Substitutions in a nanobody against molybdenum cofactor guanylyltransferase

The starting design was a nanobody of 121 residues, modelled against an alphaproteobacterial molybdenum cofactor guanylyltransferase.

Target sequence: MMVAAVILAGGRATRMGGGDKPLLALRDRPLLAHVIDRLDPQVEAMAISANGDPARFAAYDLPVLPDATPDFPGPLAGIVAGMDWAAAKGFSHILSAPGDTPFLPADLVVRLARHPFAMAESRGRKHPVVALWPVVLREAIRKALAGGERRVGRVAAEFGARSVRFDGPEDPFFNVNTPEDLDEAQNRLAT

Starting design: QVQLVESGGGMVQPGGSLRLSCAASGFTFEALLASWVRRAPGKGPEWVSVIIPELDMISYADSVEGRFTISRDNAKNTLYLQMNSLKPEDTALYYCARLVQDSSGNVETYWGQGTQVTVSS

A model of the two together, with the target as the first chain:
């Protein structure tokens, strides 16, 4: 199994002054930088999924992948674009993850890779955007997207994604959406 | 035209075994993904097992792992589900499915009609 990470970086900081949410600072570094650091040891390559000017991510020296089908916005479009890129590079899988989840587990890929298709779960909640996708599914997912499907969890379930638990005292899939979330994330890094 | 026909269902007591078969006919080609899906009374569809032949990778639902085994016989173009240690909660209509890509790159999912499994004392 050869795995590449695709970081979904299209989120907006609507509740924190606007702009790109993954570029918001957490302890003097963008959220995206924390996500990259968590994933880099676990994968063979990485790319950033985002539309618009790729120059805003130039500091990371990673490929920036726009949606393959811009008429169908949402995380599935980014996942399909990532799968196309990874398949062209000879990878069998992508690991998708949001650019606003700075505490991803160090064993995320190893634990998901025990299965041909898997998504993360924590605290009784599924996180279908944090998932290991076989690239052979890319045309089936593109067809679902063209047919109007936007829900990552429904597509994952349709093709038999295994749910893998990551339980612990803190939620590893905690994402930053509000100023209160940012404060919580900063406290968590202080320890 | 590709057709999938399930067989091997029936009534069995708890603890018993059944082997389901899904024969493909009309055309032989590599499936991208092959699976067994079940629908219990009053419940939505639940995937039971999936295989990605190219990667030689298999997954099972937690509820059946250790009891069920998916397999293929390529010469017969047939998918199997060996079900051991059956429980009343395994009672369902069982379908096979194959995701296939044609020479033009178009994908289709083919489904069988289903075979009933009833586990009851």
């Amino acid at each position: 199994m050869m795995v590449a990470a695709v970081i979904l970086a299209g989120g907006r900081a609507t509740r924190m002054g606007g702009g790109d949410k993954p570029l918001l600072a957490l302890r003097d570094r963008p959220l995206l930088a924390h996500v990259i650091d968590r994933l880099d040891p676990q994968v063979e390559a990485m790319a950033i999924s985002a539309n618009g000017d790729p120059a805003r991510f130039a500091a990371y020296d990673l490929p920036v992948l726009p949606d393959a089908t811009p008429d169908f916005p949402g995380p599935l479009a980014g996942i399909v674009a990532g799968m196309d890129w990874a398949a062209a590079k000879g990878f069998s899988h992508i690991l998708s993850a949001p650019g606003d989840t700075p505490f991803l587990p160090a064993d995320l890929v190893v634990r998901l890779a025990r299965h041909p298709f898997a998504m993360a779960e924590s605290r009784g909640r599924k996180h279908p955007v944090v998932a290991l996708w076989p690239v052979v599914l890319r045309e089936a997912i593109r067809k679902a997207l063209a047919g109007g499907e936007r829900r990552v969890g429904r597509v994952a379930a349709e093709f038999g994604a295994r749910s893998v638990r990551f339980d612990g005292p803190e939620d590893p899939f905690f994402n930053v959406n509000t100023p209160e979330d940012l404060d919580e994330a900063q406290n968590r890094l202080a320890t | 035209q590709v057709q999938l026909v399930e067989s091997g269902g029936g009534m069995v007591q708890p603890g018993g075994s059944l082997r389901l078969s899904c024969a493909a006919s009309g055309f032989t080609f590599e499936a991208l993904l092959a699976s067994w899906v079940r629908r219990a009374p009053g419940k939505g569809p639940e995937w039971v097992s999936v295989i990605i032949p190219e990667l030689d990778m298999i997954s099972y639902a937690d509820s059946v792992e250790g009891r069920f085994t998916i397999s293929r016989d390529n010469a017969k173009n047939t998918l199997y589900l060996q079900m051991n240690s059956l429980k009343p909660e395994d009672t369902a209509l069982y379908y096979c499915a194959r995701l296939v890509q044609d020479s033009s790159g178009n994908v289709e999912t083919y489904w069988g009609q289903g075979t009933q499994v009833t586990v009851s004392s």

Residues are numbered sequentially along each chain, without an antibody numbering scheme. The binder's CDR2 lay over a largely nonpolar patch, where Ile52, Met57 and Ser59 gathered around target Pro116. From CDR1, Leu33 rested against target Phe159. The framework also took part: Trp47 covered target Gly160 to Arg162, while Asp62 and Glu65 formed salt bridges with that arginine. CDR3 followed the target helix bearing Glu139, Ala140 and Lys143.

All structures, and every gain or loss of binding described here, came from computation and were not checked by experiment. Each design was made from, and compared with, the best one so far, called the parent.

1. Gly105Arg placed a long cationic side chain in CDR3, where glycine had only grazed target Glu139. The substitution was predicted to be advantageous, and this design became the parent. Arg105 formed a salt bridge with the glutamate, an attraction that presumably outweighed the nearby positive charge of target Arg138.

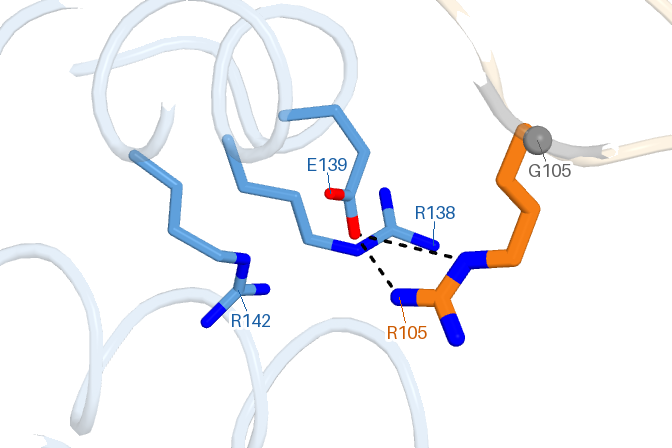
Gly105Arg beside target Arg138, Glu139 and Arg142, with the old residue in gray, the new in orange and the target's residues in blue. In every panel, a dashed line is a polar contact in that particular model; the text counts only contacts that most of the models share.

2. Gln101Glu + Asn106Thr altered two CDR3 residues, the first in slight contact with target Glu139 and the second without a steady partner. The pair was predicted to be severely damaging, and no reliable binding arrangement emerged. Repulsion between the new carboxylate and target Glu139 was a plausible cause, although the branched threonine could also have disturbed the loop.

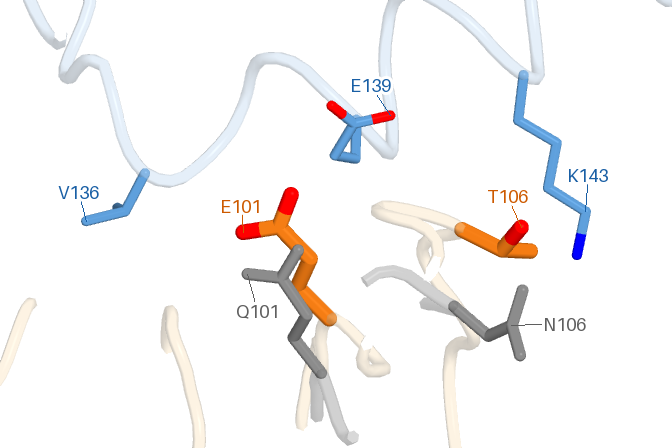
Gln101Glu + Asn106Thr overlaid on the parent's pose, with target Val136, Glu139 and Lys143.

3. Leu32Tyr introduced an aromatic ring in CDR1, where leucine had brushed target Val136. Heavy damage to binding was predicted. The nanobody could no longer be placed with confidence, perhaps because the longer, rigid side chain did not fit the space that leucine had occupied.

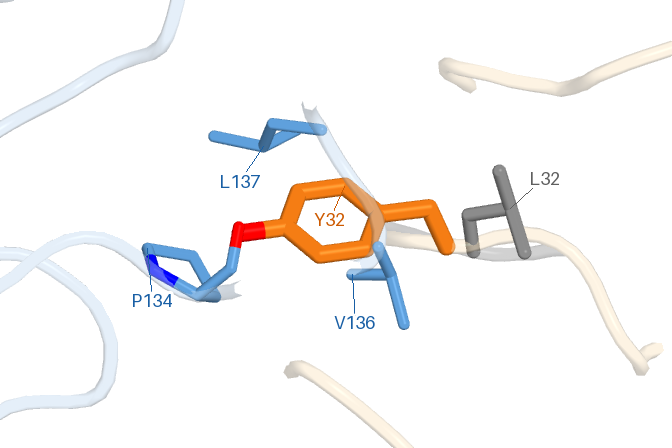
Leu32Tyr overlaid on the parent's pose, with target Pro134, Val136 and Leu137.

4. Val50Gln + Met57Glu made two CDR2 positions polar. In the parent, Val50 had scarcely reached target Gly160, whereas Met57 had lain against target Met1, His115 and Pro116. This combination was predicted to be highly damaging and gave no dependable complex. Stripping water from a carboxylate to set it on a mostly nonpolar patch is costly and may have been the difficulty, but the two substitutions were not separated.

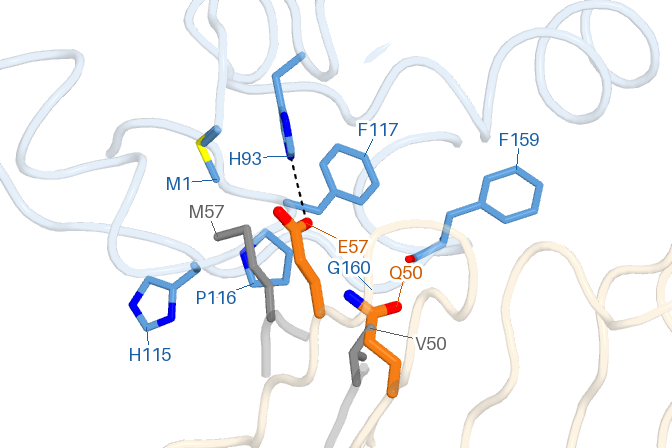
Val50Gln + Met57Glu with target Met1, His93, His115, Pro116, Phe117, Phe159 and Gly160.

5. Met57Ile changed the shape of the hydrophobic side chain that met target Met1, His115 and Pro116. It was predicted to be strongly damaging, leaving the binder's position uncertain. Hydrophobicity alone was apparently insufficient: isoleucine branches next to the backbone and probably lacked the reach and flexibility of methionine.

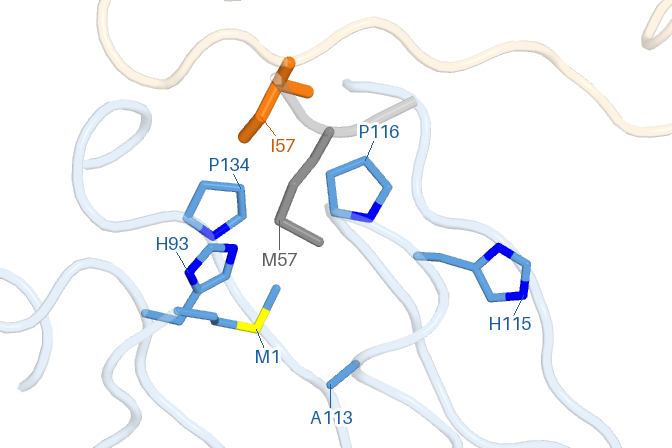
Met57Ile with target Met1, His93, Ala113, His115, Pro116 and Pro134.

6. Met57Leu + Arg105Gly put leucine at the same patch and removed the salt bridge to target Glu139. The prediction was of severe damage, with no trustworthy binding geometry. Undoing the first substitution probably accounted for some of the loss, and the shorter, forked leucine may have added to it.

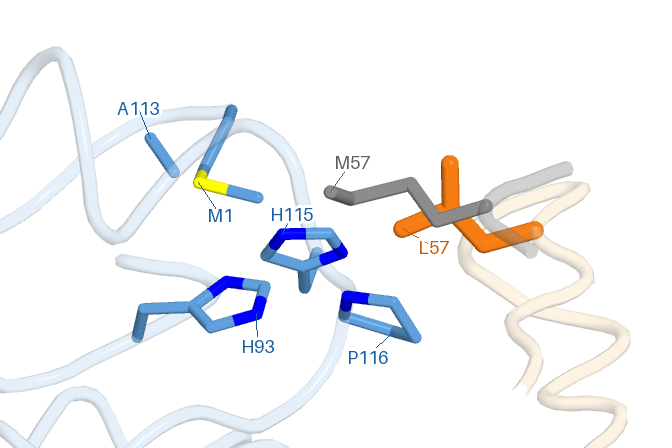
Met57Leu with target Met1, His93, Ala113, His115 and Pro116.

7. Glu108Ser removed the CDR3 carboxylate that had paired with target Lys143. It was predicted to be damaging, though less so than the preceding design. Serine kept only a glancing contact with the lysine, which suggested that the charge and length of glutamate were useful here.

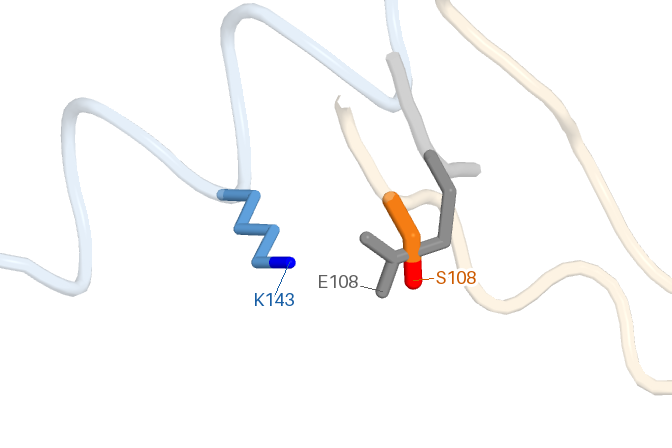
Glu108Ser beside target Lys143.

8. In Leu99Lys + Arg105Gly, a charged residue replaced the CDR3 leucine resting on target Ala140, and the arginine paired with target Glu139 reverted to glycine. Together they were predicted to be very damaging. No convincing complex was obtained, possibly because an ammonium group suited the nonpolar contact poorly, though the lost salt bridge could have shared the blame.

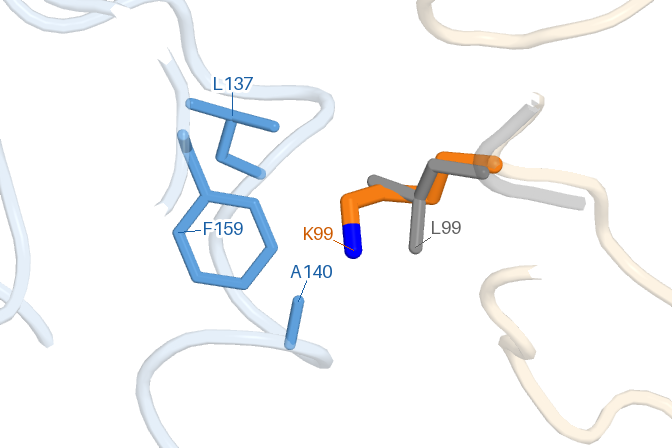
Leu99Lys overlaid on the parent's pose, with target Leu137, Ala140 and Phe159.

9. Arg105Tyr exchanged the binder's partner for target Glu139, which also lay near target Arg138, for a neutral aromatic residue. The exchange was predicted to be severely damaging, and new contacts could not be assigned reliably. Since arginine had outperformed both glycine and tyrosine, its charge seemed to matter more than its bulk.

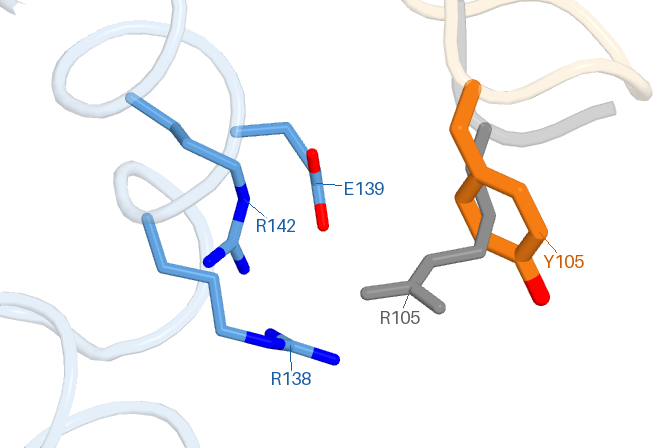
Arg105Tyr with target Arg138, Glu139 and Arg142.

10. Met57Thr set a small, partly polar residue where methionine had spanned target Met1, His115 and Pro116. It was predicted to be highly damaging. Threonine made only marginal contact with the proline and lost the other two partners, supporting the inference that this position needed length.

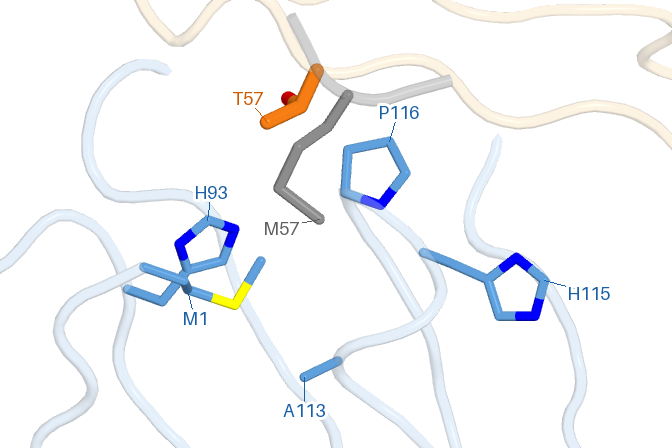
Met57Thr with target Met1, His93, Ala113, His115 and Pro116.

11. Glu54Leu replaced a CDR2 glutamate that had skimmed target Val136. The substitution was predicted to be damaging. Leucine engaged the valine just as lightly, while binder Met57 lost its contact with target His115 and binder Trp47 gained a hydrogen bond to the backbone of target Glu158. The cost may therefore have come from a small shift in how the whole nanobody sat.

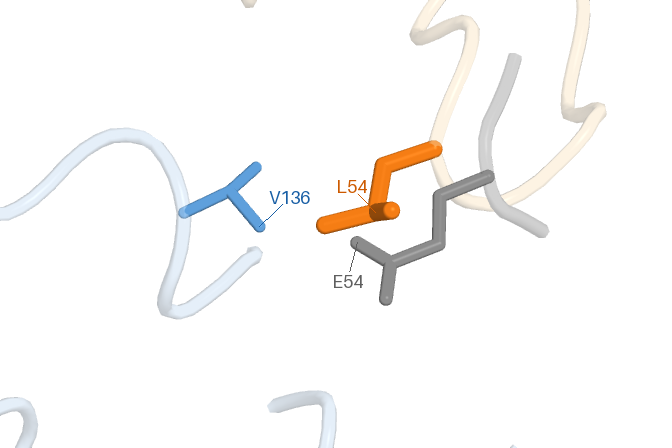
Glu54Leu beside target Val136.

12. Ser59Glu lengthened and charged a CDR2 residue that had sat against target Pro116. Severe damage was predicted, and the complex had no well-defined arrangement. Although target Arg162 was nearby, it already had two acidic partners, and a third carboxylate may have been crowded or poorly solvated beside the proline.

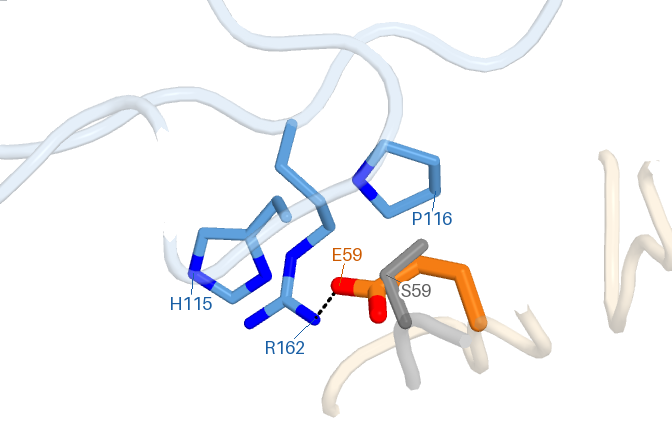
Ser59Glu with target His115, Pro116 and Arg162.

13. Ala34Met enlarged a CDR1 residue that had no persistent contact with the target. It was predicted to be advantageous and joined Arg105 in the parent. Met34 made no steady contact either, so direct recognition did not explain the gain. This position usually faces into the antibody fold, where fuller packing might have steadied the binding loops.

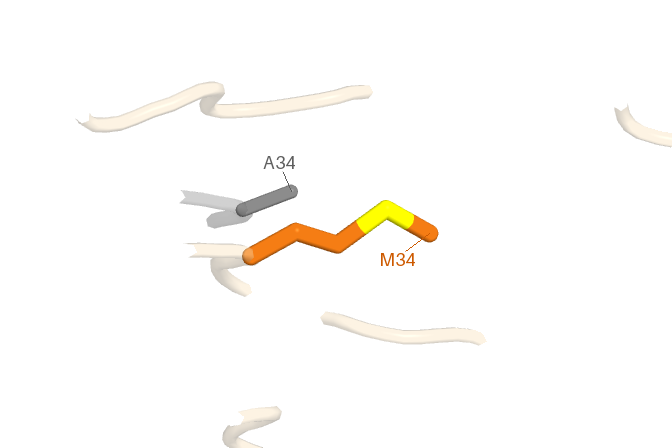
Ala34Met, with no target residue close enough to be drawn.

14. Leu32Val + Leu99Trp shortened the CDR1 residue at the edge of target Val136 and enlarged the CDR3 residue that, in this parent, touched target Ala140 and Phe159. The design was predicted to be strongly damaging and could not be positioned with any assurance. The indole may have been too large for its site, although a contribution from valine could not be excluded.

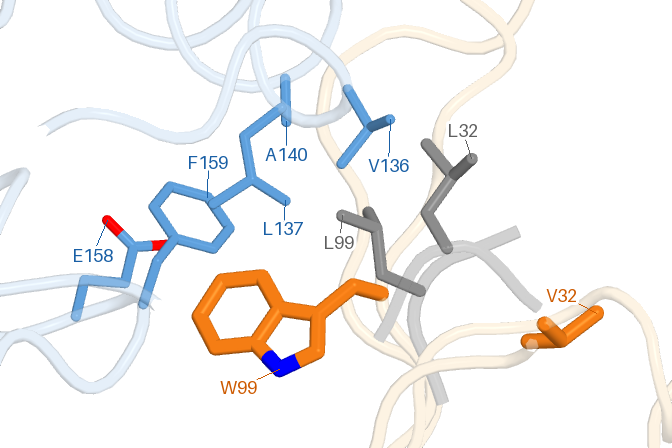
Leu32Val + Leu99Trp overlaid on the parent's pose, with target Val136, Leu137, Ala140, Glu158 and Phe159.

15. Met57Leu + Arg105Gly was applied to the parent carrying Met34, replacing the methionine on target Met1, His115 and Pro116 and the arginine against target Glu139. Once more the pair was predicted to be severely damaging, without a credible bound structure. Whatever binder Met34 contributed, it evidently did not compensate for these changes.

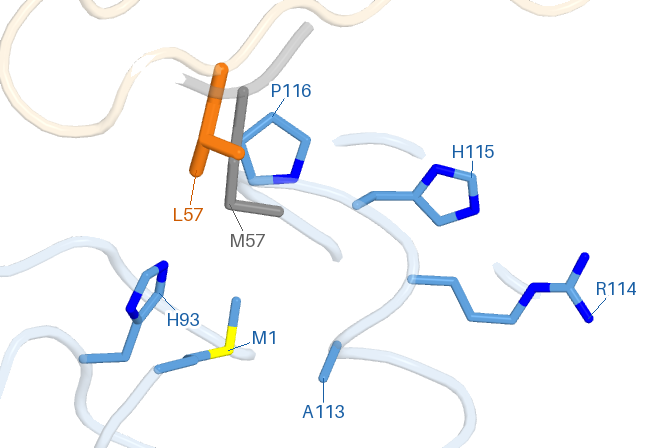
Met57Leu with target Met1, His93, Ala113, Arg114, His115 and Pro116.

16. Leu32Met + Arg105Tyr combined an unbranched side chain at the light contact with target Val136 and a ring at the contact with target Glu139. Predicted to be very damaging, the pair left the mode of binding unresolved. The tyrosine alone had been costly in design 9 and could have sufficed here, so little could be concluded about binder Met32.

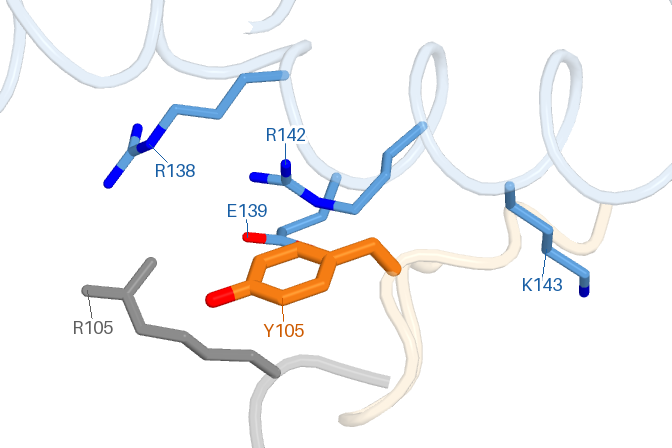
Arg105Tyr overlaid on the parent's pose, with target Arg138, Glu139, Arg142 and Lys143.

17. Ile58Ala + Ser59Asn changed adjacent CDR2 residues, of which the isoleucine had grazed target Pro116 and the serine had pressed against it. The pair was predicted to be advantageous, and both were carried forward. Ala58 remained peripheral, while Asn59 kept the proline contact and formed hydrogen bonds to target His115 and the backbone of target Phe117 and Gly160. Elsewhere, binder Trp47 gained a hydrogen bond to the backbone of target Ala157, and binder Val50 and Leu55 settled onto target Gly160 and Pro116, respectively. Binder Leu33 lost a contact with target Leu137. A compact, neutral amide can both donate and accept hydrogen bonds, which may explain the contrast with glutamate in design 12, but the share owed to Ala58 was unknown.

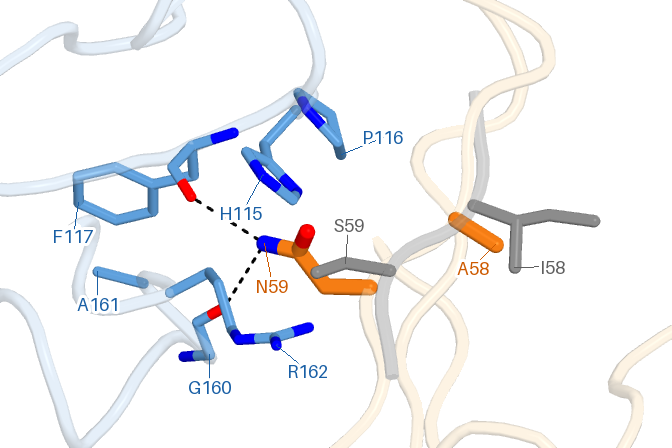
Ile58Ala + Ser59Asn with target His115, Pro116, Phe117, Gly160, Ala161 and Arg162.

18. Leu33Val shortened the CDR1 side chain that leaned on target Phe159. It was predicted to be highly damaging, and the parent was retained. No secure placement was found, perhaps because valine could not reach the aromatic ring and left a gap in the interface.

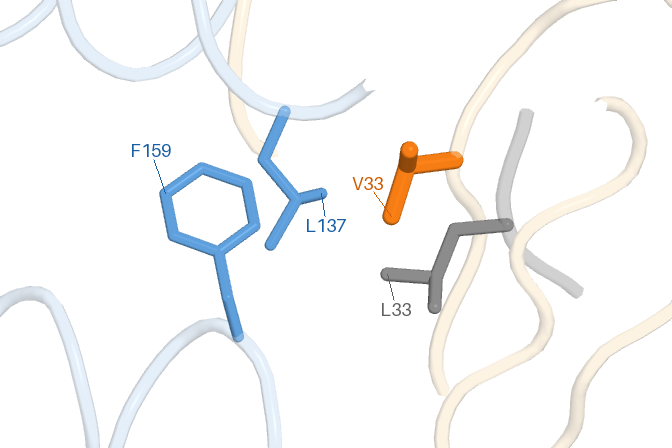
Leu33Val with target Leu137 and Phe159.

The best of the series was design 17, which carried Ala34Met + Ile58Ala + Ser59Asn + Gly105Arg. It was predicted to bind far better than the starting design, and its interface was modelled with confidence.

Final design: QVQLVESGGGMVQPGGSLRLSCAASGFTFEALLMSWVRRAPGKGPEWVSVIIPELDMANYADSVEGRFTISRDNAKNTLYLQMNSLKPEDTALYYCARLVQDSSRNVETYWGQGTQVTVSS

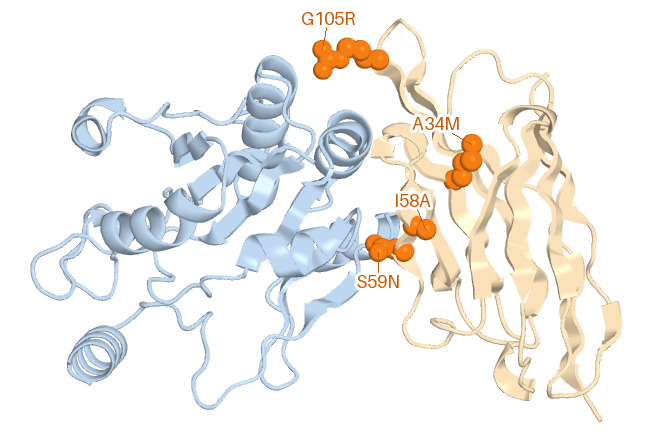
The whole final complex, with the target in pale blue, the binder in pale orange and the side chains that differ from the start as orange spheres.

On the target's nonpolar surfaces, the predictions favored closely fitted side chains. The clearest case was the long, flexible binder Met57 across target Met1, His115 and Pro116, with Ile52 and Leu55 also contacting the proline. Leucine was preferred at binder position 33, against target Phe159, and, on the evidence of paired substitutions only, at 99, against target Ala140. Behind the interface, methionine was preferred to alanine at binder position 34.

At the polar sites, the predictions favored complementary partners: binder Arg105 for target Glu139, binder Glu108 for target Lys143, and binder Asn59, tested only together with Ala58, for target His115 and the neighboring backbone. The contacts of binder Trp47, Asp62, Glu65 and Val107 also formed part of the final interface, but those residues were never varied.

The changes to avoid, by the same predictions, were shorter, branched residues at binder positions 33 and 57, tyrosine at 32, leucine at 54, glutamate at 59, and removal of the charge at 105 or 108. Lysine or tryptophan at 99 and glutamate at 101 were also suspect, although each appeared only alongside a second substitution.